Ranking minibinder variants against pteridine reductase 1

The target was pteridine reductase 1 from Legionellaceae: MNILLTGATGRLGREIAKFLNTPNNKIALHGRNQHNLDELAKSMDKSEVITVAHDLSLPEAAESIIQEVIHHFKSLDVLINNAACFNFGNFMEMPLPIIKNILQVNLVSLVMMTRLALPYLIAGKQGMIINIGSIAAREYIPGASTYCATKHGILGFSGSLFEEVRNQGVRVCTIAPGQLTISGVNEQNTIPPREVAQLVNYILNYPGTQSFPREIIVGAI

The starting minibinder was: GAFELENKYGEEGYVVLDTKDEELVDRVVEVLNDKGASPEVVEEVRKEFPELSDKDLEKIVYVLSFL

Predicted complex (target, then binder):
Amino acid sequence: MNILLTGATGRLGREIAKFLNTPNNKIALHGRNQHNLDELAKSMDKSEVITVAHDLSLPEAAESIIQEVIHHFKSLDVLINNAACFNFGNFMEMPLPIIKNILQVNLVSLVMMTRLALPYLIAGKQGMIINIGSIAAREYIPGASTYCATKHGILGFSGSLFEEVRNQGVRVCTIAPGQLTISGVNEQNTIPPREVAQLVNYILNYPGTQSFPREIIVGAI
Amino acid sequence: GAFELENKYGEEGYVVLDTKDEELVDRVVEVLNDKGASPEVVEEVRKEFPELSDKDLEKIVYVLSFL
């Protein structure tokens, strides 16, 4: 499978990349930092890997990323929209440029990336979109109103898109984790990133021929 | 005070602290951005900046958990 993974060098992204590292995959690793991408790519010794360094806060990034991926792979089977940023604190004190940046990175870039990838996903035999959501798509978190808006937006976008494109062979799933574990810092009521990545891998290998999960909501125990 | 928080992997978050002490915020930002987010760095911030409230430190950890 030819796979584009955004935000690949982050805590969740690196765990997803480990599951993708198989001989039958060609993987485009997207992130902001070329050095971190190169380190991740070196650890992926089984798959064909390319790195695509772009800042999703820039409006043109999605087009540049898709053009580079198609130039190298000639096709695309899976888009994993994982890149995101988070903001928290008193909304009236949140700087306007930060508000705009969160909207751009989390929602606008995801929608644009998906739009640009979609012709190639339809042309493939089994196109798939996996969007990393959040429990914030279904909760109201004081201090995170803009972040919640982006995650609610991803859920609505994903559901509507799947209804539109499922008869063209494209499948869309949102995986909605809660708070991720930072070992030694916040281990109570948090989810190890590897366990979320395991669900991404389950969806990539979903055996159903007449069904597909729209959303997987993941809570800590 | 608003500031950007970046981990060692280049992931970024934004946090607005309750404290109005801008010099405190600038010093905390320097430590976090220079060394990145880790259990050791969070504990260093707790020890070096006792004037930082537990609530503001919790906001920092909370943002880091989404990165």

All structures and binding effects described here came from computation, and none was measured.

1. The first mutant changed binder lysine 20 to aspartate, and its predicted hold on the target was neither tighter nor looser. Lys20, in a loop, had formed a salt bridge with target Glu93, whereas Asp20 found no steady partner. The bridge may have been dispensable, or its loss may have been offset by new ones from binder Glu4 and Glu11 to target Arg32 and Arg11. The starting design remained the parent sequence.

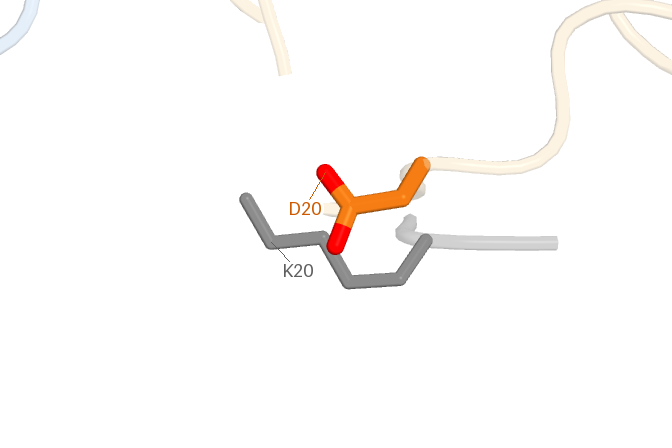
Lysine 20 to aspartate, with the old binder laid onto the new pose; old side chains are gray, new ones orange and target residues blue, though none is near enough to appear here. Here and below, any dashes link polar atoms that lie close in one sampled model; a bond that most other predictions lack is treated as absent in the text.

2. For binder tyrosine 14 to glutamine, predicted affinity came back flat. Gln14 kept the second strand's backbone hydrogen bonds to target Phe86 and Phe88 and still rested against Asn87 and Ile98, but gave up the contact with Ile102 and the hydrogen bond to Asn101. This suggested that the backbone pairing mattered more than the aromatic ring. The replacement was not kept.

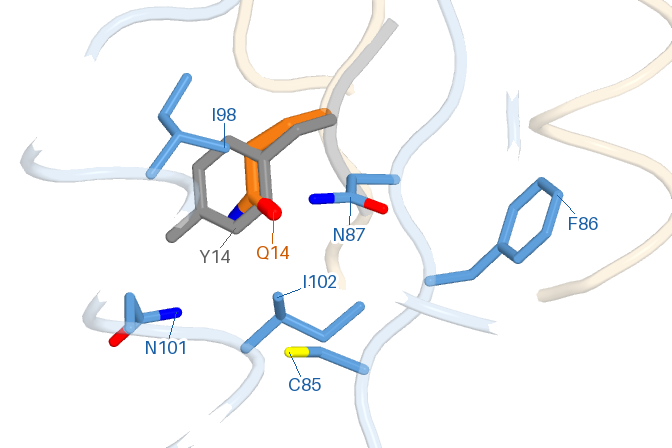
Tyrosine 14 to glutamine, beside target Phe86, Asn87, Ile98, Asn101 and Ile102.

3. Introduced together into the binder, glycine 10 to proline and leucine 64 to valine were a large setback for predicted binding. Binder Gly10 had only grazed target Arg32 and Asn36, while Leu64 had hydrogen-bonded to target Arg11 through its backbone. The mutant could not be placed reliably and was dropped. Proline can disrupt a strand, and valine suits a helix less well than leucine, so either might have been responsible.

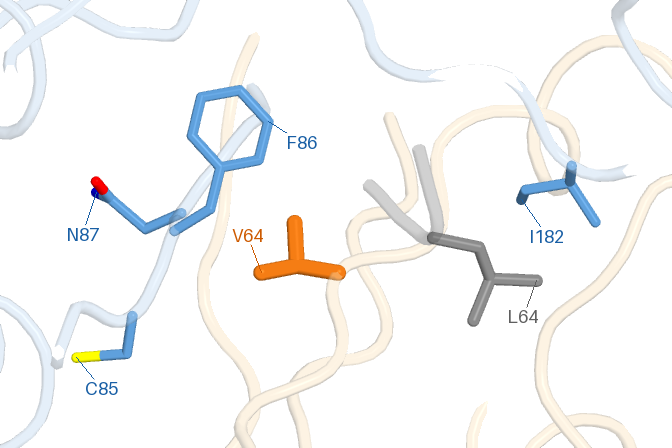
Leucine 64 to valine, laid onto the earlier design's pose, near target Cys85, Phe86, Asn87 and Ile182.

4. The binder pair tyrosine 9 to arginine and glycine 13 to serine was predicted to reduce affinity. Loop residue Tyr9 had lain against target Arg11 and Arg14, and strand residue Gly13 had brushed target Phe86. No dependable complex emerged for the mutant. Another positive charge beside those arginines could have been repelled, though serine might also have crowded the strand. The parent sequence stood.

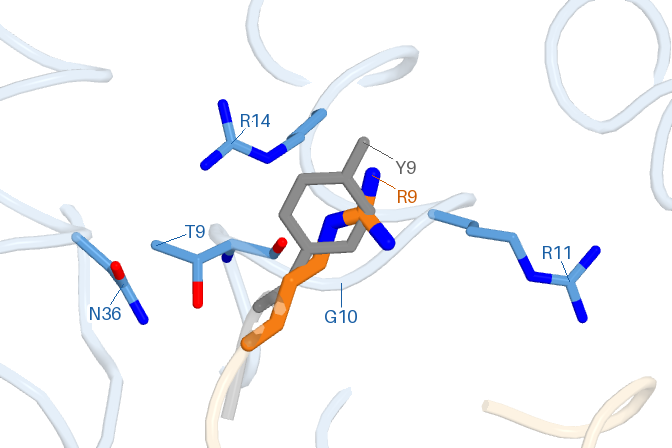
Tyrosine 9 to arginine, with target Gly10, Arg11, Arg14 and Asn36.

5. The binder carrying valine 15 to phenylalanine and tyrosine 62 to tryptophan underperformed the parent sequence in modelled binding. Val15 had made only glancing contact with target Phe88, while Tyr62, on the binder's third helix, had sat against target Phe86, Phe88 and Gln179. Both replacements added bulk and perhaps overfilled this aromatic patch, but the mutant's position was too uncertain to tell. Neither was retained.

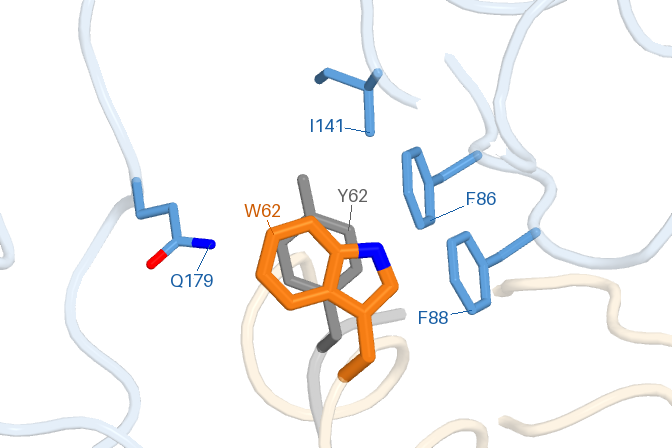
Tyrosine 62 to tryptophan, with target Phe86, Phe88, Ile141 and Gln179.

6. Once glutamate 11 to serine and valine 16 to alanine were introduced into its second strand, the binder was expected to bind more weakly. Glu11 had touched target Gly10 and hydrogen-bonded to the backbone of target Arg11, and Val16 had nestled against target Gly89, Glu93 and Met94. Shorter side chains plausibly loosened one or both anchors, although there was no trustworthy structure to check. The mutant was set aside.

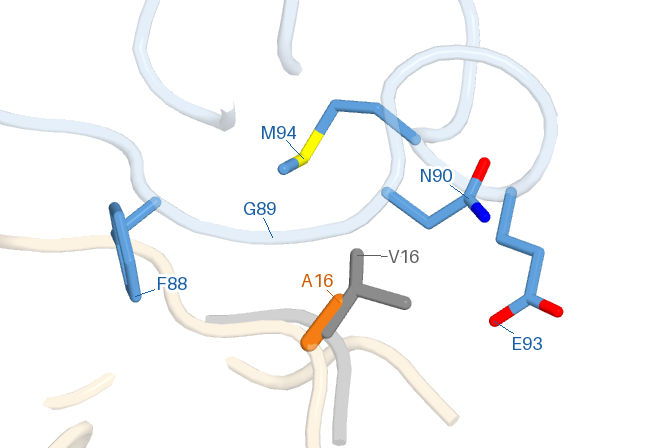
Valine 16 to alanine, near target Phe88, Gly89, Glu93 and Met94.

7. The next change was binder serine 65 to valine alone, and the predicted hold was looser. Ser65, late in the third helix, had hydrogen-bonded to target Gln179 and, through its backbone, to target Arg11. The mutant had no convincing bound arrangement. Valine lacks a hydroxyl and is branched and bulkier, which probably made it a poor fit for this polar spot. Serine stayed.

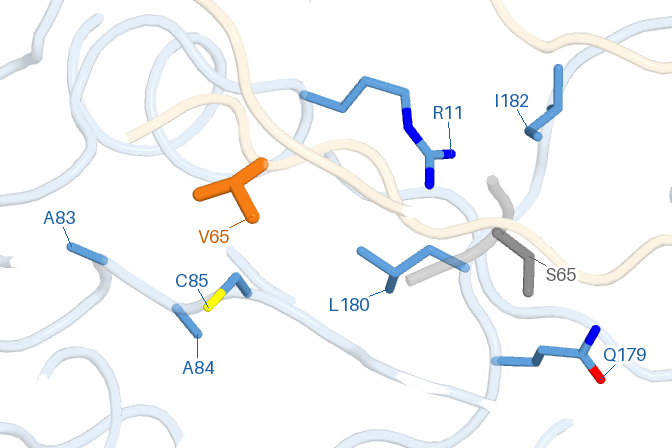
Serine 65 to valine, laid onto the earlier design's pose, with target Arg11, Cys85, Gln179 and Leu180.

8. With binder lysine 59 to aspartate and phenylalanine 66 to arginine, computed affinity went up. Both sat on the third helix. Asp59 leaned on target Phe88 as the lysine had, and Arg66 retained the contacts with target Phe86 and Gln179 while losing Tyr147. These contacts did not explain the gain, and neither replacement could be credited alone. This mutant became the parent sequence.

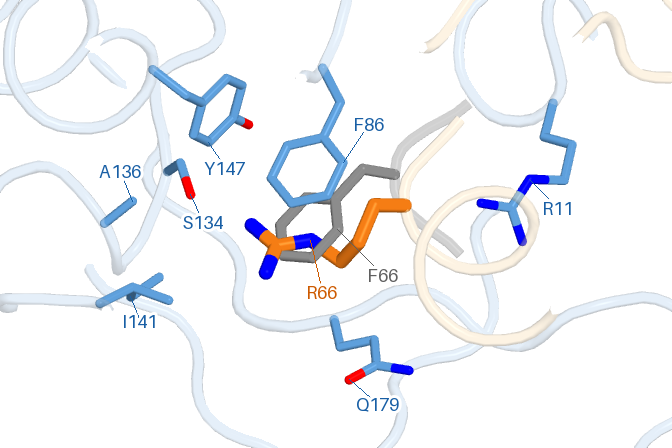
Phenylalanine 66 to arginine, among target Arg11, Phe86, Tyr147 and Gln179.

9. In this new background, binder alanine 37 to tryptophan and leucine 67 to glutamate set predicted binding back. Trp37 reached from its loop onto target Ile182 and Val185, where alanine had made little contact. However, terminal Glu67 lost the backbone hydrogen bond to target Arg11, and binder Ser65 and Arg66 let go of target Gln179. The disturbed helix end may have outweighed the added packing, and both replacements were discarded.

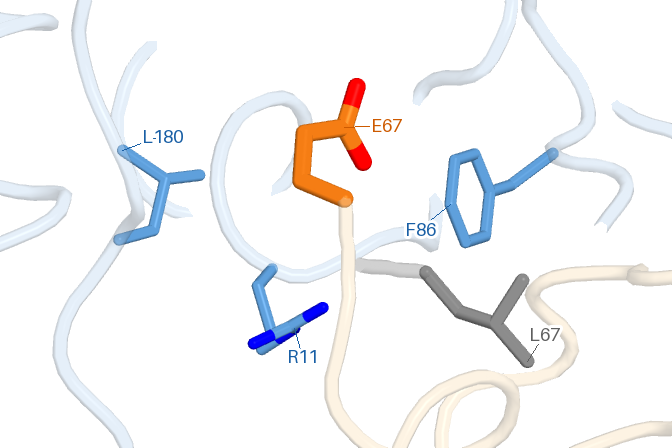
Leucine 67 to glutamate, beside target Arg11, Phe86 and Leu180.

10. Binder glutamate 11 to leucine with tyrosine 14 to arginine was predicted to reduce affinity sharply. Leucine had no way to reproduce the side-chain hydrogen bond from Glu11 to the backbone of target Arg11, and arginine put a charge where Tyr14 had covered target Ile98 and Ile102. Either could have hurt, but without a reliable bound structure that remained an inference. The parent sequence was unchanged.

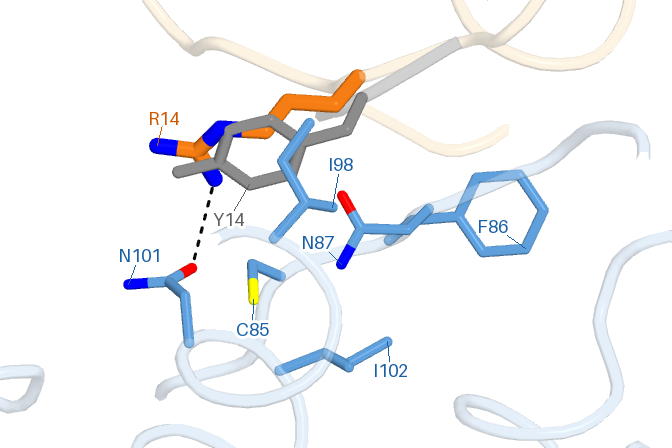
Tyrosine 14 to arginine, with target Phe86, Asn87, Ile98 and Ile102.

11. The binder carrying arginine 66 to tyrosine roughly matched the parent sequence in predicted binding. Tyr66 stayed against target Phe86 and exchanged Gln179 for Tyr147, while binder Ala37 picked up contacts with target Gly184 and Val185. An aromatic ring served about as well as arginine, so positive charge did not appear essential at this position. Arg66 was carried forward.

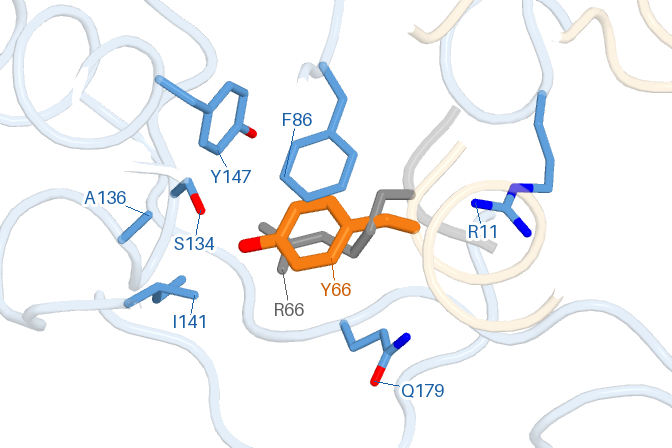
Arginine 66 to tyrosine, among target Phe86, Ile141, Tyr147 and Gln179.

12. After glutamate 4 to aspartate and tyrosine 62 to asparagine went in, the binder's modelled grip weakened. Glu4, in the first strand, had scarcely reached target Arg32, and Asp4 made no lasting contact. Asn62 hydrogen-bonded to target Gln179 but no longer covered Phe86 and Phe88. Losing that aromatic packing seemed the likelier cause, though the replacements were not tested separately. Neither was kept.

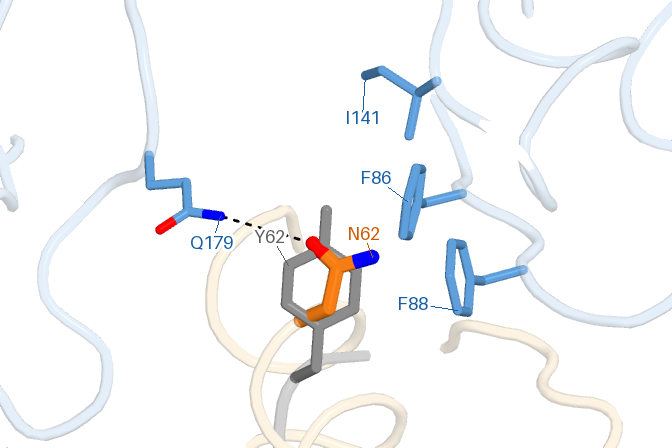
Tyrosine 62 to asparagine, with target Phe86, Phe88 and Gln179.

13. Changing binder glutamate 12 to isoleucine tightened the predicted hold. Glu12 had formed a salt bridge with target Arg32. Ile12 instead lay against that arginine and added a backbone hydrogen bond with target Phe86, while binder Tyr14 gained contact with target Cys85. Isoleucine favors strand geometry, so it may have steadied the pairing with the target's strand enough to repay the lost salt bridge. This mutant took over as the parent sequence.

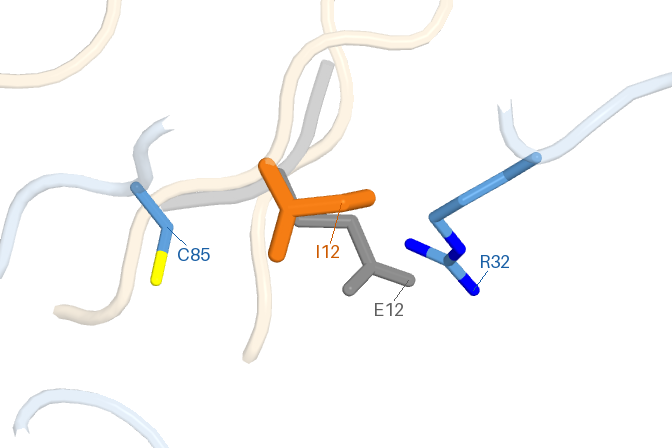
Glutamate 12 to isoleucine, beside target Arg32 and Cys85.

14. For binder tyrosine 9 to glutamate plus arginine 66 to asparagine, predicted affinity rose by a wide margin. Tyr9 had touched target Gly10, Arg11 and Arg14, of which Glu9 kept only Arg11. Asn66 met target Phe86 and Gln179 just as arginine had. The contacts alone did not account for the gain, but a more negative binder may have suited this arginine-rich part of the target. Both replacements entered the parent sequence, with their separate contributions unknown.

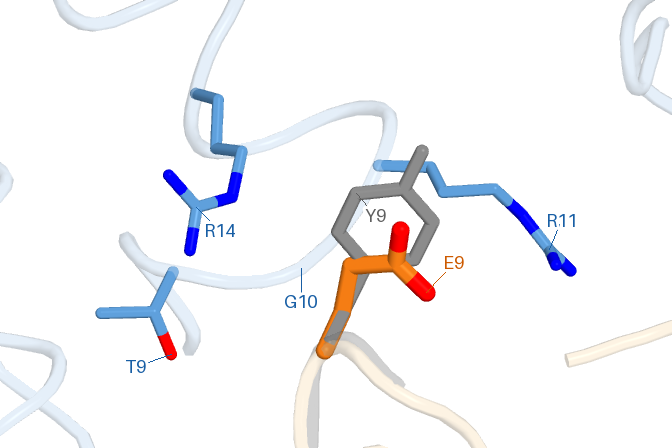
Tyrosine 9 to glutamate, near target Thr9, Gly10, Arg11 and Arg14.

15. Together, binder valine 16 to serine and asparagine 66 to leucine were a major setback for computed binding. Ser16 preserved the backbone hydrogen bond with target Phe88 but lost contact with Met94. Leu66 had the same partners as asparagine, although binder Tyr62 came away from target Phe86. The loss of nonpolar packing at position 16 was a plausible cause, in line with mutant 6, but leucine could have contributed. The pair was dropped.

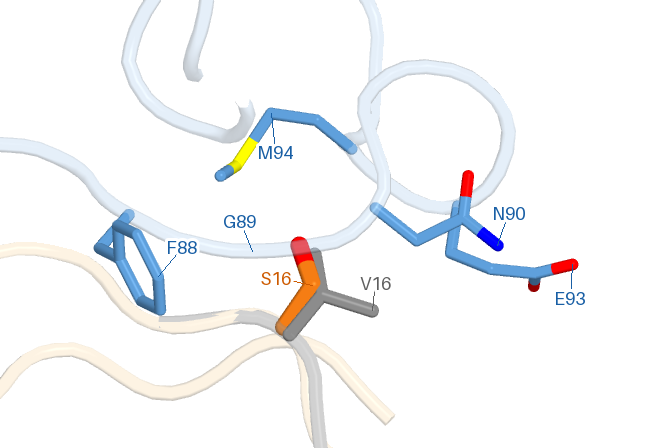
Valine 16 to serine, with target Phe88, Gly89, Glu93 and Met94.

16. Binder glutamate 9 to aspartate with leucine 67 to arginine was predicted to be strongly affinity-reducing. Asp9 kept the negative charge and touched target Gly10 as well as Arg11. Arg67 traded the backbone hydrogen bond to target Arg11 for bonds to Asn82 and Tyr147, and binder Ser65 lost its backbone bond to target Gln179. As in mutant 9, a rearranged binder terminus may have been costly, though the shorter acid could not be ruled out. The parent sequence held.

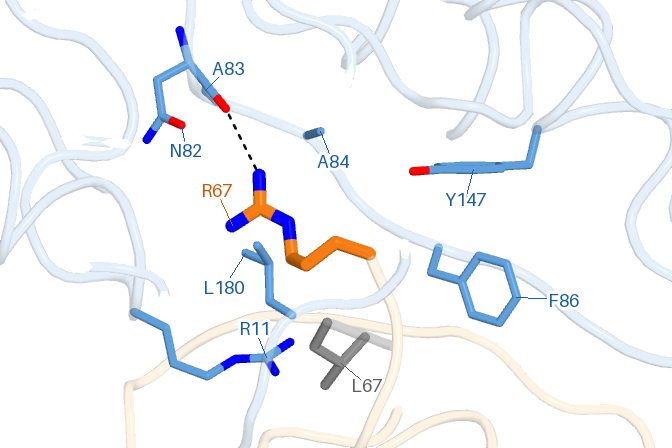
Leucine 67 to arginine, among target Arg11, Asn82, Phe86 and Tyr147.

17. The binder carrying glutamate 9 to isoleucine and proline 39 to leucine fell far short of the parent sequence in predicted binding. Ile9 lay against target Gly10 and Arg11 but offered no complementary charge. Leu39, in the second helix, only skimmed the target around Val185, much as proline had. The contacts gave no clear explanation, though lost electrostatic attraction or an altered helix were possibilities. Neither replacement was adopted.

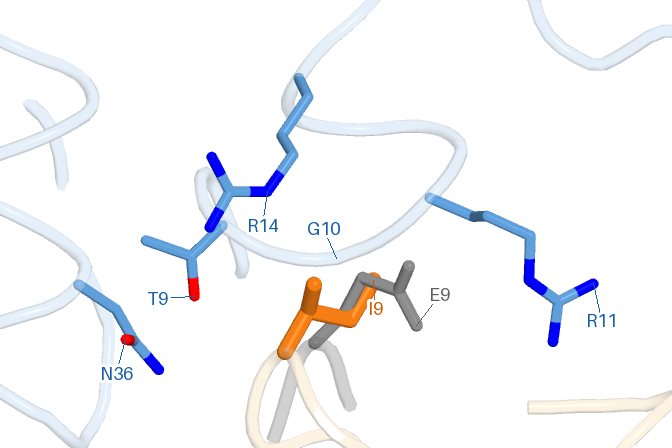
Glutamate 9 to isoleucine, near target Gly10, Arg11, Arg14 and Asn36.

The best design overall was mutant 14, which carried Glu9, Ile12, Asp59 and Asn66. Its interface was modelled with confidence, and it was predicted to bind far better than the start. Its sequence was: GAFELENKEGEIGYVVLDTKDEELVDRVVEVLNDKGASPEVVEEVRKEFPELSDKDLEDIVYVLSNL

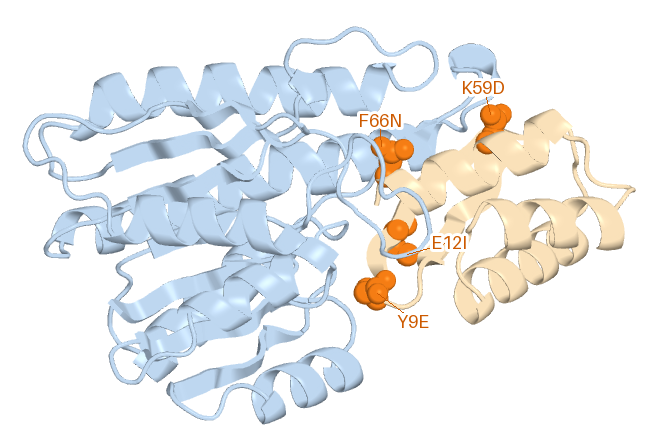
The whole final complex, with the target pale blue, the binder pale orange and the side chains that differ from the start as orange spheres.

The predictions favored a binder whose second strand paired with target Phe86 and Phe88 through the backbone at positions 12, 14 and 16. Isoleucine at binder position 12 was the only gain traced to a single replacement. Position 14 accepted tyrosine or glutamine, and the best design kept valine at 16 against target Met94. Near target Arg11, the favored binder had glutamate at both 9 and 11.

On the binder's third helix, the predictions favored tyrosine at 62 over the target's Phe86 and Phe88, and a small, polar serine at 65 beside target Gln179. Leucines at 64 and in the tail at 67 offered their backbones to target Arg11. Binder position 66 was more tolerant, with asparagine there and aspartate at 59 in the best combination.

The clearest thing to avoid was valine at binder position 65. Other warnings came from paired replacements and were less certain: proline at 10, arginine or isoleucine at 9, loss of the acid at 11, arginine at 14, smaller side chains at 16, tryptophan or asparagine at 62, and a charge of either sign at 67.